Scientist: The target is an AbiEi family antitoxin from a type IV toxin-antitoxin system, of the unclassified Naasia group, and the sequence may be one domain of it. The chemical problem is a mixed surface: nonpolar Leu68, Leu108, Ile110, Pro118 and Leu142 sit among charged Arg109, Arg114, Arg144 and Arg150, with acidic Glu43 and Asp104 nearby. A binder has to cover the greasy part without stranding charge.

Target sequence: MRLPDLLGPIELPAAELEALRLDGTLYCLAGVWRPSDLPETGEARAAAVALTLRDRLVADRLTAAWVLGAAERVPSPLQCCVPIEDRGAAGTPQLDIREVRLADGDVLRIGDLRLTSPLRTAVDLLGGEAWGEGVSGVVARLLRTESRNRLGRMLEERRFSTHRARRVRRLTRMADDPASPGDGN

Starting binder, a 68-residue minibinder: MSDLLQAVELAHEEARRRGLTIPELRVAPVDGVTYIGAFYPADEKDIFRVENGKITPAESPSEFERAQ

In silico complex, binder last:
């Protein structure tokens, strides 16, 4: 019998999912379970997150970075956003939701998952409160040389209302010294 | 990941060249190949195939024809 590619409590009771995980038949992926003979791919990460997020939610920050392969671990709670036009979603223990403005080109869709693009994800992380070696490494993996130049232009053109100077400073320090990714000061 | 970032940027540049805006881009991995789709009003679209660092125009894969 073939197991579904992703399983949750609808498919099997939680105790059975955990027993199968402990015996190596399943592994846990962002709060859902996947047969151990199926590799963890970006598509699988996107599908796992999509099962938790509602239709109007967009994965962002470290959740988007994890789906894109730039972060090693998925955050708990999952980080996501909703366009201000669609407000009304409340956070839950599984979801850290914020209301944001999203411009054209800021959103990708992989299967059923909406998530922020690599550049928008980097912008959001550059302005965050939890800046440090882990997060700066994630941003470095999201960016390449051309991506850094485009991100710099994006920061100038869009005039993000908060933390713009912080984002520019952090980006500049990364470009000047990649081996010292900046501690957020 | 580099290939995806380049493909996203190419799709956005093409939209700008055509004077169009894209609220979101669609991405579909299919048999080791990644497709990027920009969908415009009046059933116009640009589809790009991304494989081994090469980005080329392509026909829309069936994965883009599902509802939502």
């Amino acid at each position: 019998m073939r197991l579904p590619d992703l399983l949750g409590p609808i498919e099997l009771p939680a105790a059975e999912l955990e027993a199968l995980r402990l015996d190596g038949t399943l592994y846990c992926l962002a709060g859902v379970w996947r047969p151990s003979d199926l590799p963890e791919t970006g598509e699988a990460r996107a599908a796992a997150v999509a099962l938790t997020l509602r239709d109007r939610l967009v994965a962002d920050r470290l959740t988007a970075a994890w789906v894109l392969g730039a972060a090693e671990r998925v955050p708990s709670p999952l980080q996501c956003c909703v366009p201000i036009e669609d407000r009304g979603a409340a956070g839950t223990p599984q979801l850290d939701i914020r209301e944001v403005r999203l411009a054209d080109g800021d959103v990708l869709r992989i299967g059923d998952l909406r998530l922020t693009s690599p550049l928008r994800t980097a912008v959001d992380l550059l302005g965050g409160e939890a800046w440090g070696e882990g997060v700066s490494g994630v941003v470095a993996r999201l960016l390449r040389t051309e991506s850094r130049n485009r991100l710099g232009r994006m920061l100038e053109e869009r005039r993000f209302s908060t933390h713009r100077a912080r984002r520019v400073r952090r980006l500049t320090r990364m470009a000047d010294d990649p081996a010292s990714p900046g501690d957020g000061n | 990941m580099s290939d995806l970032l380049q493909a996203v940027e190419l799709a956005h540049e093409e939209a700008r060249r055509r004077g169009l805006t894209i609220p979101e881009l669609r991405v579909a991995p299919v048999d080791g190949v990644t497709y990027i789709g920009a969908f415009y009003p009046a059933d116009e679209k640009d589809i790009f195939r991304v494989e081994n660092g090469k980005i080329t125009p392509a026909e829309s894969p069936s994965e883009f024809e599902r509802a939502q």

Colleague: Everything here is computed, structures and outcomes alike; I can give predicted changes in binding, not measured ones. In the starting model, the binder's first helix lays Leu5 and Val8 on the nonpolar patch and points Glu9 and Glu13 at the target's Arg150. Its first strand pairs, backbone to backbone, with the target strand around Val107 and Arg109. Each design alters the parent sequence, meaning the best so far.

Scientist: Start with L5D on the helix and P29H on the strand, together. Positive, negative or null for affinity?

Colleague: Strongly negative, by prediction. In the parent sequence Leu5 packs against the target's Pro118 and Ser147, and Pro29 against Glu43. The variant gives no reliable pose, so its new contacts are unknown. A charged Asp probably suits the surface beside Pro118 poorly, but the two substitutions can't be separated. The parent sequence stands.

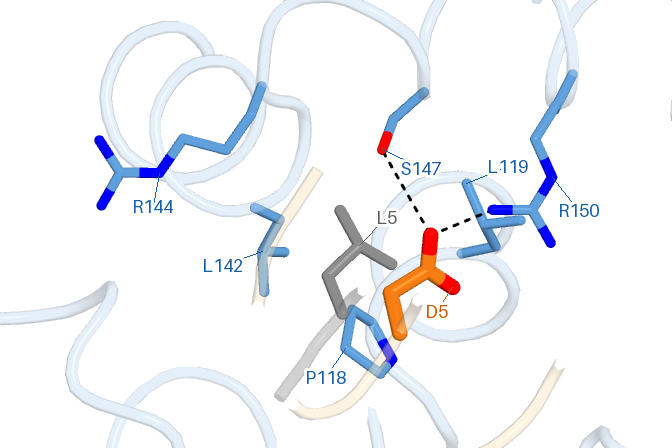
Close-up of L5D, with the old side chain gray, the new one orange and the target's Pro118, Leu119, Leu142, Arg144, Ser147 and Arg150 blue. Each close-up shows one of several predicted models, with close polar atoms joined by dashes; only those that persist from model to model count as bonds in the text.

Scientist: Next is E9Y alone, on the same helix. Does it reduce how well the binder holds onto the target?

Colleague: No, the predicted hold is about the same. Glu9 gives up its salt bridge with Arg150. Tyr9 instead packs on Pro118, Arg144 and Ser147, and its side chain hydrogen-bonds to Ser147 and to the backbone of Leu142. Leu4 and Arg16 also gain contacts. The likely reading is a trade, charge pairing for aromatic and polar contact. The parent sequence stays unchanged.

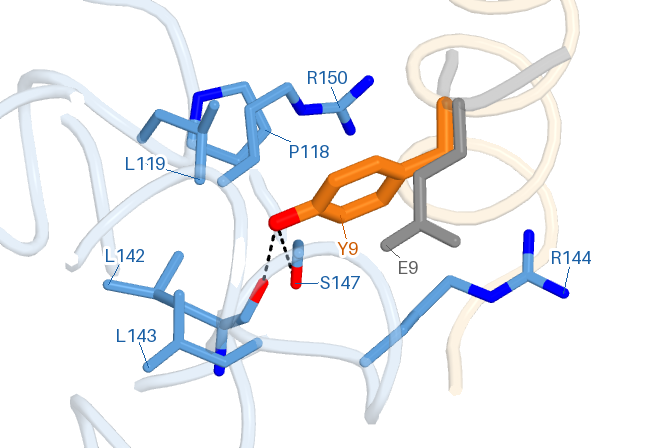
Close-up of E9Y, the old binder laid onto the new pose, with the target's Pro118, Leu119, Leu142, Leu143, Arg144, Ser147 and Arg150.

Scientist: If you tried L5D with I22T, the second one in the loop before the strand, what outcome for binding would you anticipate?

Colleague: A decline, in the predictions. Leu5 again loses its place on Pro118 and Ser147, and Ile22 had only light contact with Asp104 and Gly105. Neither new residue can be placed reliably. Asp at 5 again looks a poor match for a nonpolar contact, though Thr22 may share the blame. Neither is kept.

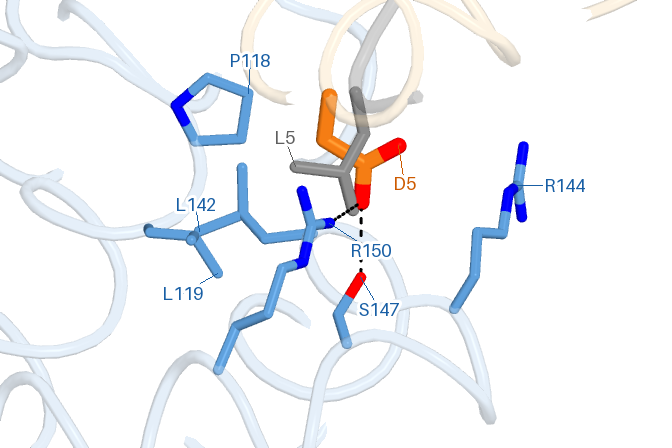
Close-up of L5D, with the target's Pro118, Leu119, Leu142, Arg144, Ser147 and Arg150.

Scientist: Up, down or flat: predicted binding after M1L plus I22V, one at the N-terminus and one in that loop?

Colleague: Flat, as modelled. Met1 packs on Leu68, Ala70 and Leu142, while Leu1 has no lasting contact. Val22, however, pairs through its backbone with Gly105, and Leu5 reaches Leu68. Those losses and gains may offset each other. The parent sequence remains the starting one.

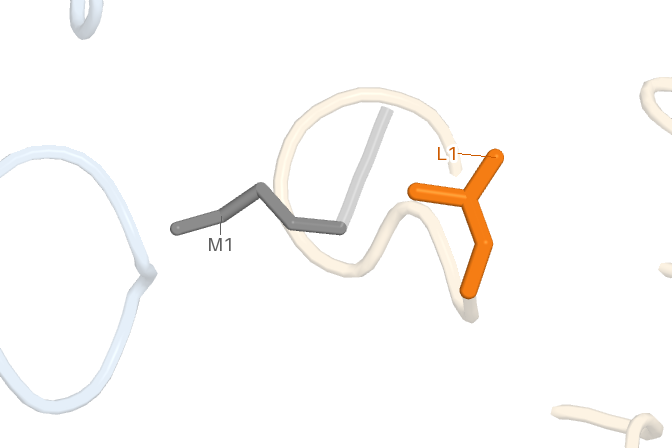
Close-up of M1L, the old binder laid onto the new pose; no target residue is close enough to be drawn.

Scientist: Rate V27F, a single substitution on the strand, for affinity.

Colleague: Null, most likely. Val27 packs on Ile110 and pairs through its backbone with Arg109. Phe27 keeps that pairing and adds Gly111, but its packing on Ile110 is gone. The whole pose shifts, bringing Leu4 onto Gly42, Leu5 onto Leu68 and Ile22 onto Asp104. The larger ring may force that rearrangement, for no predicted net gain. Val27 stays.

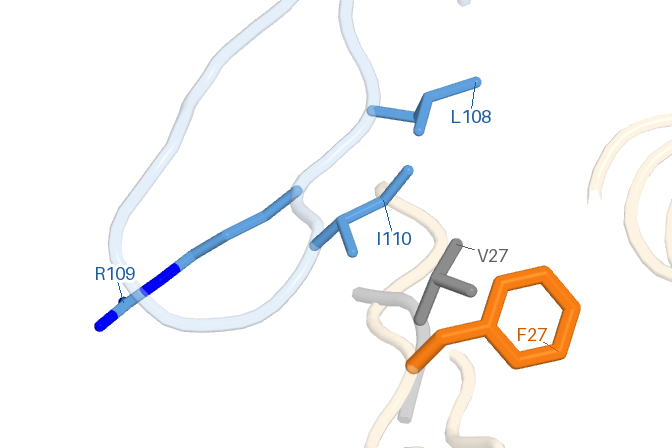
Close-up of V27F, with the target's Leu108, Arg109 and Ile110.

Scientist: Does L4S with E9M, both on the helix, weaken the hold on the target?

Colleague: Yes, the predicted hold is greatly reduced. Leu4 grazes Leu68 and Leu108, and Glu9 makes the salt bridge with Arg150. The variant has no trustworthy pose. Ser offers less nonpolar surface and Met carries no charge, so either could hurt; the pair doesn't say which. Both original residues stay.

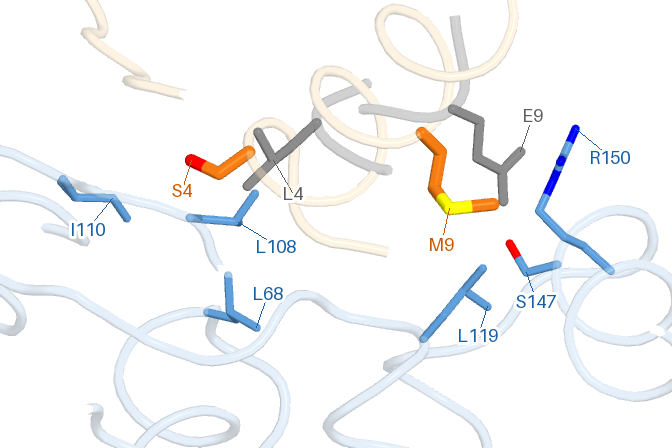
Close-up of E9M and L4S, the variant laid onto the earlier design's pose, with the target's Leu68, Leu108, Ile110, Leu119, Ser147 and Arg150.

Scientist: What would you anticipate from S2I at the N-terminal loop combined with L25F on the strand?

Colleague: Essentially no change is expected. Ser2 sits lightly near Arg144; Ile2 touches Leu68 and Gly69 just as lightly. Leu25 packs on Leu108 and pairs with the backbones of Val107 and Arg109. Phe25 keeps Leu108 and Arg109 but drops Val107. Being nonpolar too, Phe probably replaces much of what Leu does here. Neither substitution is carried forward.

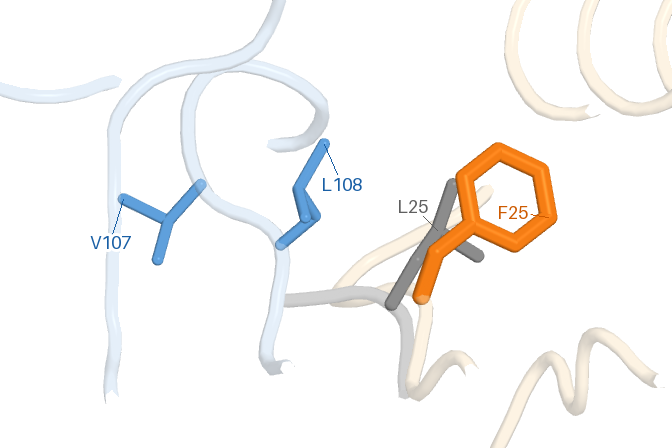
Close-up of L25F, with the target's Val107 and Leu108.

Scientist: L5F and L25M together, helix and strand: up, down or flat?

Colleague: Down, and by a large predicted margin. Leu5's packing on Pro118 and Ser147 and Leu25's on Leu108 can't be traced into the variant, which lacks a dependable pose. Both new side chains are nonpolar, so polarity doesn't explain the drop. The bulk of Phe5 is one possible cause, but it isn't isolated. The parent sequence holds.

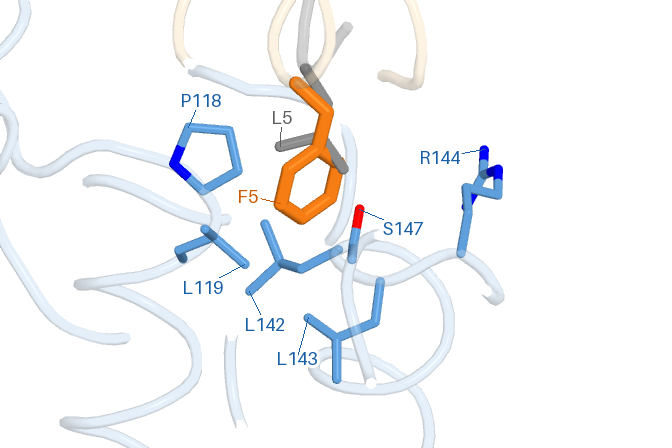
Close-up of L5F, the variant laid onto the earlier design's pose, with the target's Pro118, Leu119, Leu142, Leu143, Arg144 and Ser147.

Scientist: How do you rate I22P in the loop with P29V on the strand?

Colleague: Positive, most likely, and clearly so. Ile22 only brushes Asp104 and Gly105; Pro22 pairs through its backbone with Gly105. Val29 still packs on Glu43, as Pro29 did. Leu4 now meets Gly42, Leu5 meets Leu142 and Arg16 meets Arg150. That broader contact may explain the gain, but the credit can't be divided. Both substitutions enter the parent sequence.

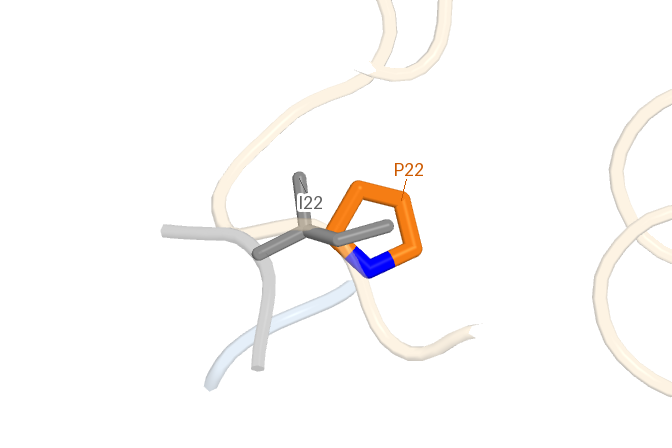
Close-up of I22P; no target residue is close enough to be drawn.

Scientist: On that new parent sequence, does L5R with L10N, both on the helix, reduce the hold?

Colleague: Yes, severely, by prediction. Leu5 now packs on Pro118 and Leu142, while Leu10 lightly touches Arg144. The variant's pose is too uncertain to read. A positive charge at 5 probably fits that nonpolar pair badly, though L10N may contribute. Both leucines stay.

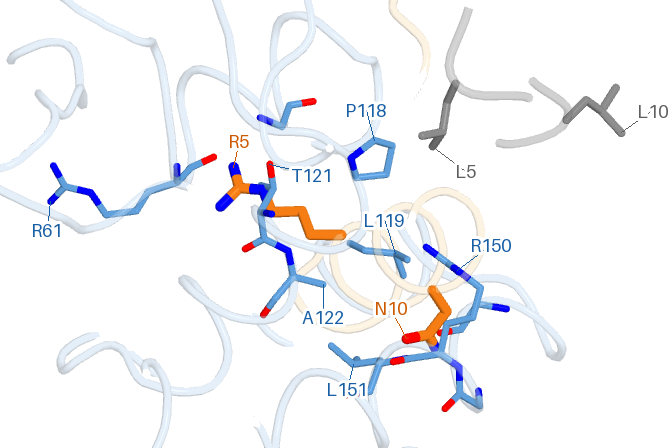
Close-up of L5R and L10N, the variant laid onto the earlier design's pose, with the target's Arg61, Ala65, Pro118, Leu119, Thr121, Ala122, Ser147, Asn149, Arg150 and Leu151.

Scientist: And if you tried P22E with L25M, loop and strand?

Colleague: A large decline is predicted. Glu22 gains a salt bridge with Arg114 but loses Pro22's backbone pairing with Gly105. Met25 packs on Ile110 instead of Leu108. Leu4 also leaves Gly42, and Arg16 leaves Arg150. The new charge pairing apparently doesn't repay those losses. Pro22 and Leu25 remain.

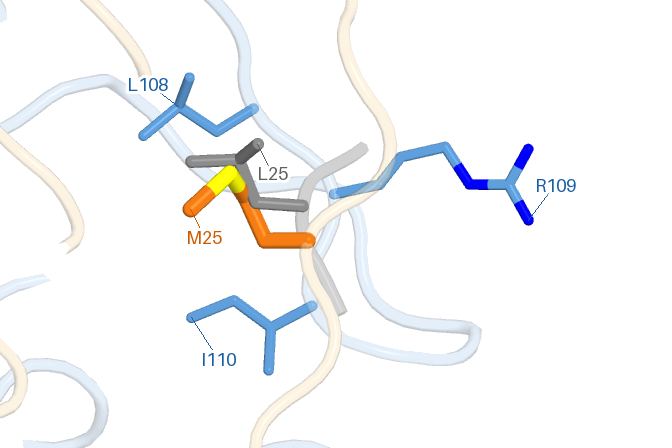
Close-up of L25M, the old binder laid onto the new pose, with the target's Leu108, Arg109 and Ile110.

Scientist: P23L alone, at the start of the strand: up, down or flat?

Colleague: Up, a clear predicted gain. Pro23 makes only light contact with Asp104, Gly105 and Val107. Leu23 packs on Asp104 and pairs through its backbone with Gly105. The firmer contact is the likely reason, and here a single substitution earns the credit. Leu23 joins Pro22 and Val29 in the parent sequence.

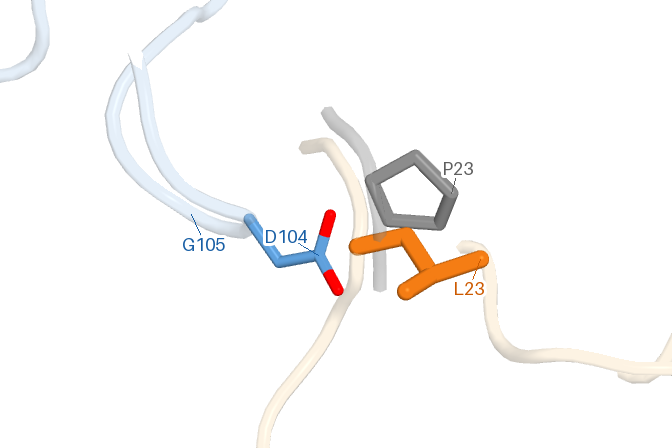
Close-up of P23L, with the target's Asp104 and Gly105.

Scientist: Rate R26Y, by itself on the strand.

Colleague: Negative, most likely. This one is awkward: Arg26 packs on Arg109 despite the like charge, and Tyr26 still packs there while adding a hydrogen bond. Glu24 even gains a salt bridge with Arg114. The contacts look better, so they don't explain the predicted loss. Arg26 stays.

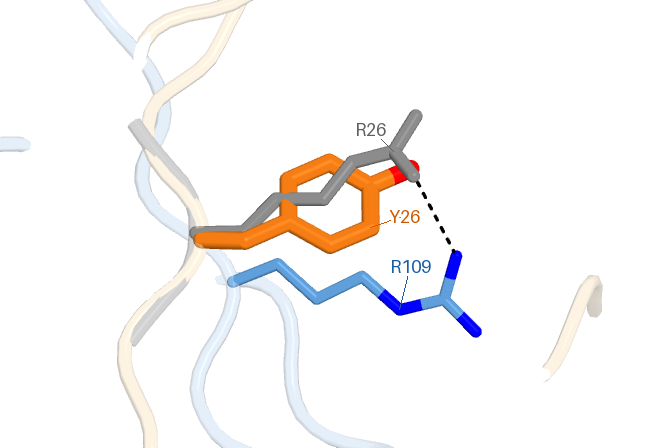
Close-up of R26Y, with the target's Arg109.

Scientist: Does L10F on the helix, paired with L23F on the strand, loosen the grip?

Colleague: Yes, the grip is predicted to loosen badly. Leu10's slight touch on Arg144 disappears. Phe23 only skims Asp104 and loses Leu23's backbone pairing with Gly105. Ser2 also loses its side-chain hydrogen bond to the backbone of Leu68. The larger ring may fit poorly at 23, but L10F came with it. Neither is adopted.

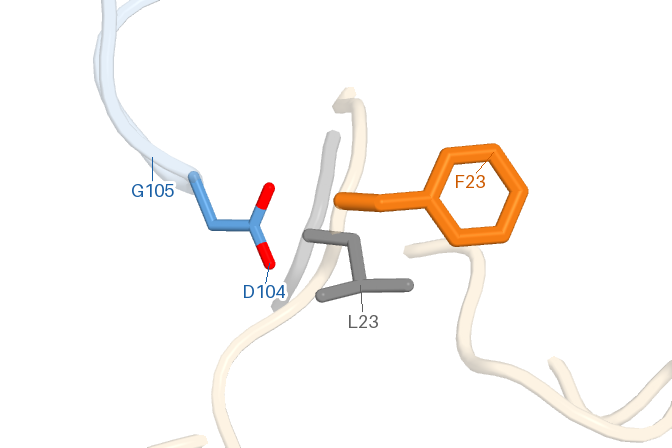
Close-up of L23F, with the target's Asp104 and Gly105.

Scientist: What do you expect of R16Q on the helix with V27E on the strand?

Colleague: A steep decline, as computed. Arg16 packs on Arg150 despite the like charge; Gln16 hardly reaches it. Val27 packs on Ile110 and pairs with Arg109, whereas Glu27 moves to Thr41, Gly42 and Glu43. The pose shifts, and Val8 loses Leu108. An acidic side chain probably suits Ile110 poorly, but R16Q may matter too. The parent sequence is unchanged.

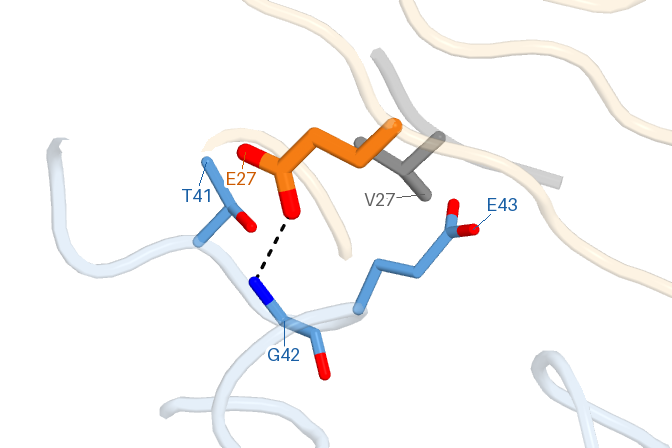
Close-up of V27E, the old binder laid onto the new pose, with the target's Thr41, Gly42 and Glu43.

Scientist: H12F on the helix and L20K in the loop after it: up, down or flat?

Colleague: Up, clearly, in the predictions. His12 lightly touches Leu108 and Ser117; Phe12 packs firmly on both. Residue 20 has no lasting target contact before or after. Phe's larger nonpolar surface is the likelier source of the gain, though L20K isn't tested alone. Both are carried forward.

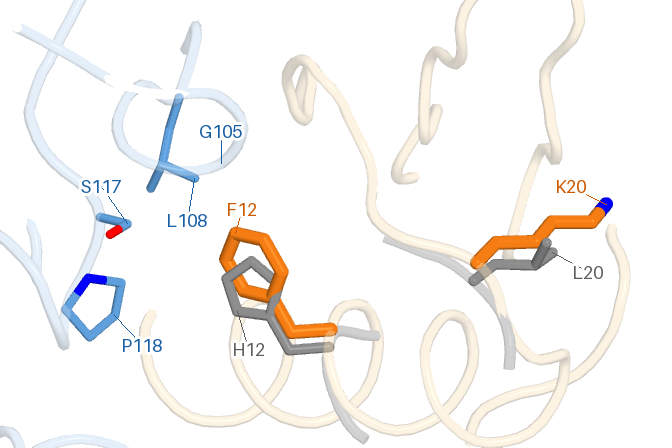
Close-up of H12F and L20K, with the target's Gly105, Leu108, Ser117 and Pro118.

Scientist: Now P22S with L23R, side by side where the strand begins. Positive, negative or null?

Colleague: Strongly negative, most likely. Ser22 keeps the backbone pairing with Gly105. Arg23 loses that pairing and only skims Asp104, Gly105 and Val107. Opposite charge near Asp104 might seem helpful, but no salt bridge appears in the model, and it probably doesn't replace Leu23's packing. Pro22 and Leu23 stay.

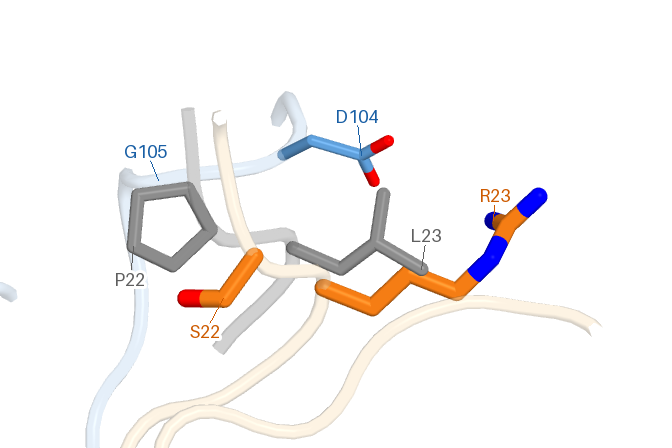
Close-up of L23R and P22S, with the target's Asp104 and Gly105.

Scientist: Does L25Q, alone in the strand, reduce the hold?

Colleague: Yes, a large predicted loss. Gln25 still packs on Leu108 and pairs with Arg109, and even adds Val107. Elsewhere, Glu9 leaves Pro118 and Phe12 leaves Leu108, while Glu13 gains a salt bridge with Arg150. A polar side chain is probably a poor match for Leu108. Leu25 stays.

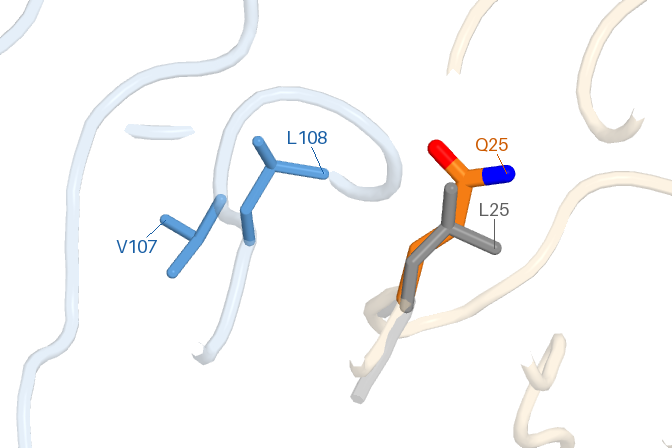
Close-up of L25Q, with the target's Val107 and Leu108.

Scientist: So which design ends up best?

Colleague: The one carrying H12F, L20K, I22P, P23L and P29V. It is predicted to bind far better than the starting binder, with a confidently modelled interface.

Final binder: MSDLLQAVELAFEEARRRGKTPLELRVAVVDGVTYIGAFYPADEKDIFRVENGKITPAESPSEFERAQ

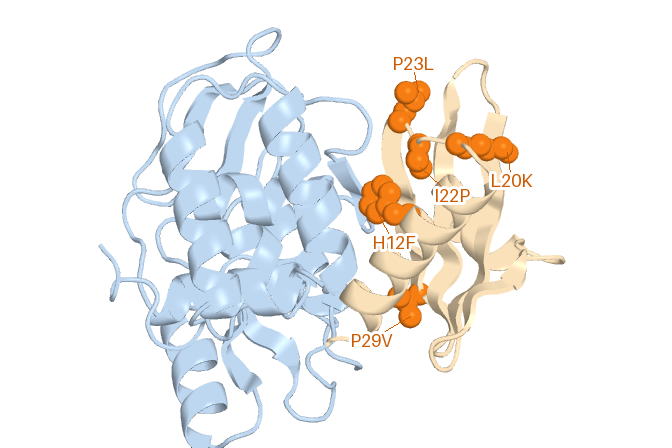
The whole final complex, with the target pale blue, the binder pale orange and the side chains that differ from the start as orange spheres.

Scientist: What does this target want from a binder, then?

Colleague: The predictions favor a nonpolar helix face. Leu5 covers Pro118 and Leu142, and Phe12 covers Leu108 and Ser117. Asp, Arg and Phe at 5 all come with declines, always alongside another substitution. On the strand, keep Leu25 against Leu108: Gln alone costs a lot, Met falls in both pairs, and Phe is tolerated in one.

Scientist: And the edges?

Colleague: Leu23 is favored beside Asp104 and Gly105, better than Pro on its own evidence; Phe and Arg fall there in pairs. Pro22 pairs with Gly105 and belongs to an improved design, but its own share is unknown. Val27 suits Ile110; Phe merely matches it, and Glu falls in a pair. Glu9 can face Arg150, though Tyr does as well. Keep Arg26, for reasons the contacts don't show.

Scientist: What should be avoided?

Colleague: Putting charged or polar side chains where Leu5, Leu23 or Leu25 sit, and trusting a new salt bridge or hydrogen bond by itself. P22E with L25M and R26Y each gain one and are still predicted to bind worse.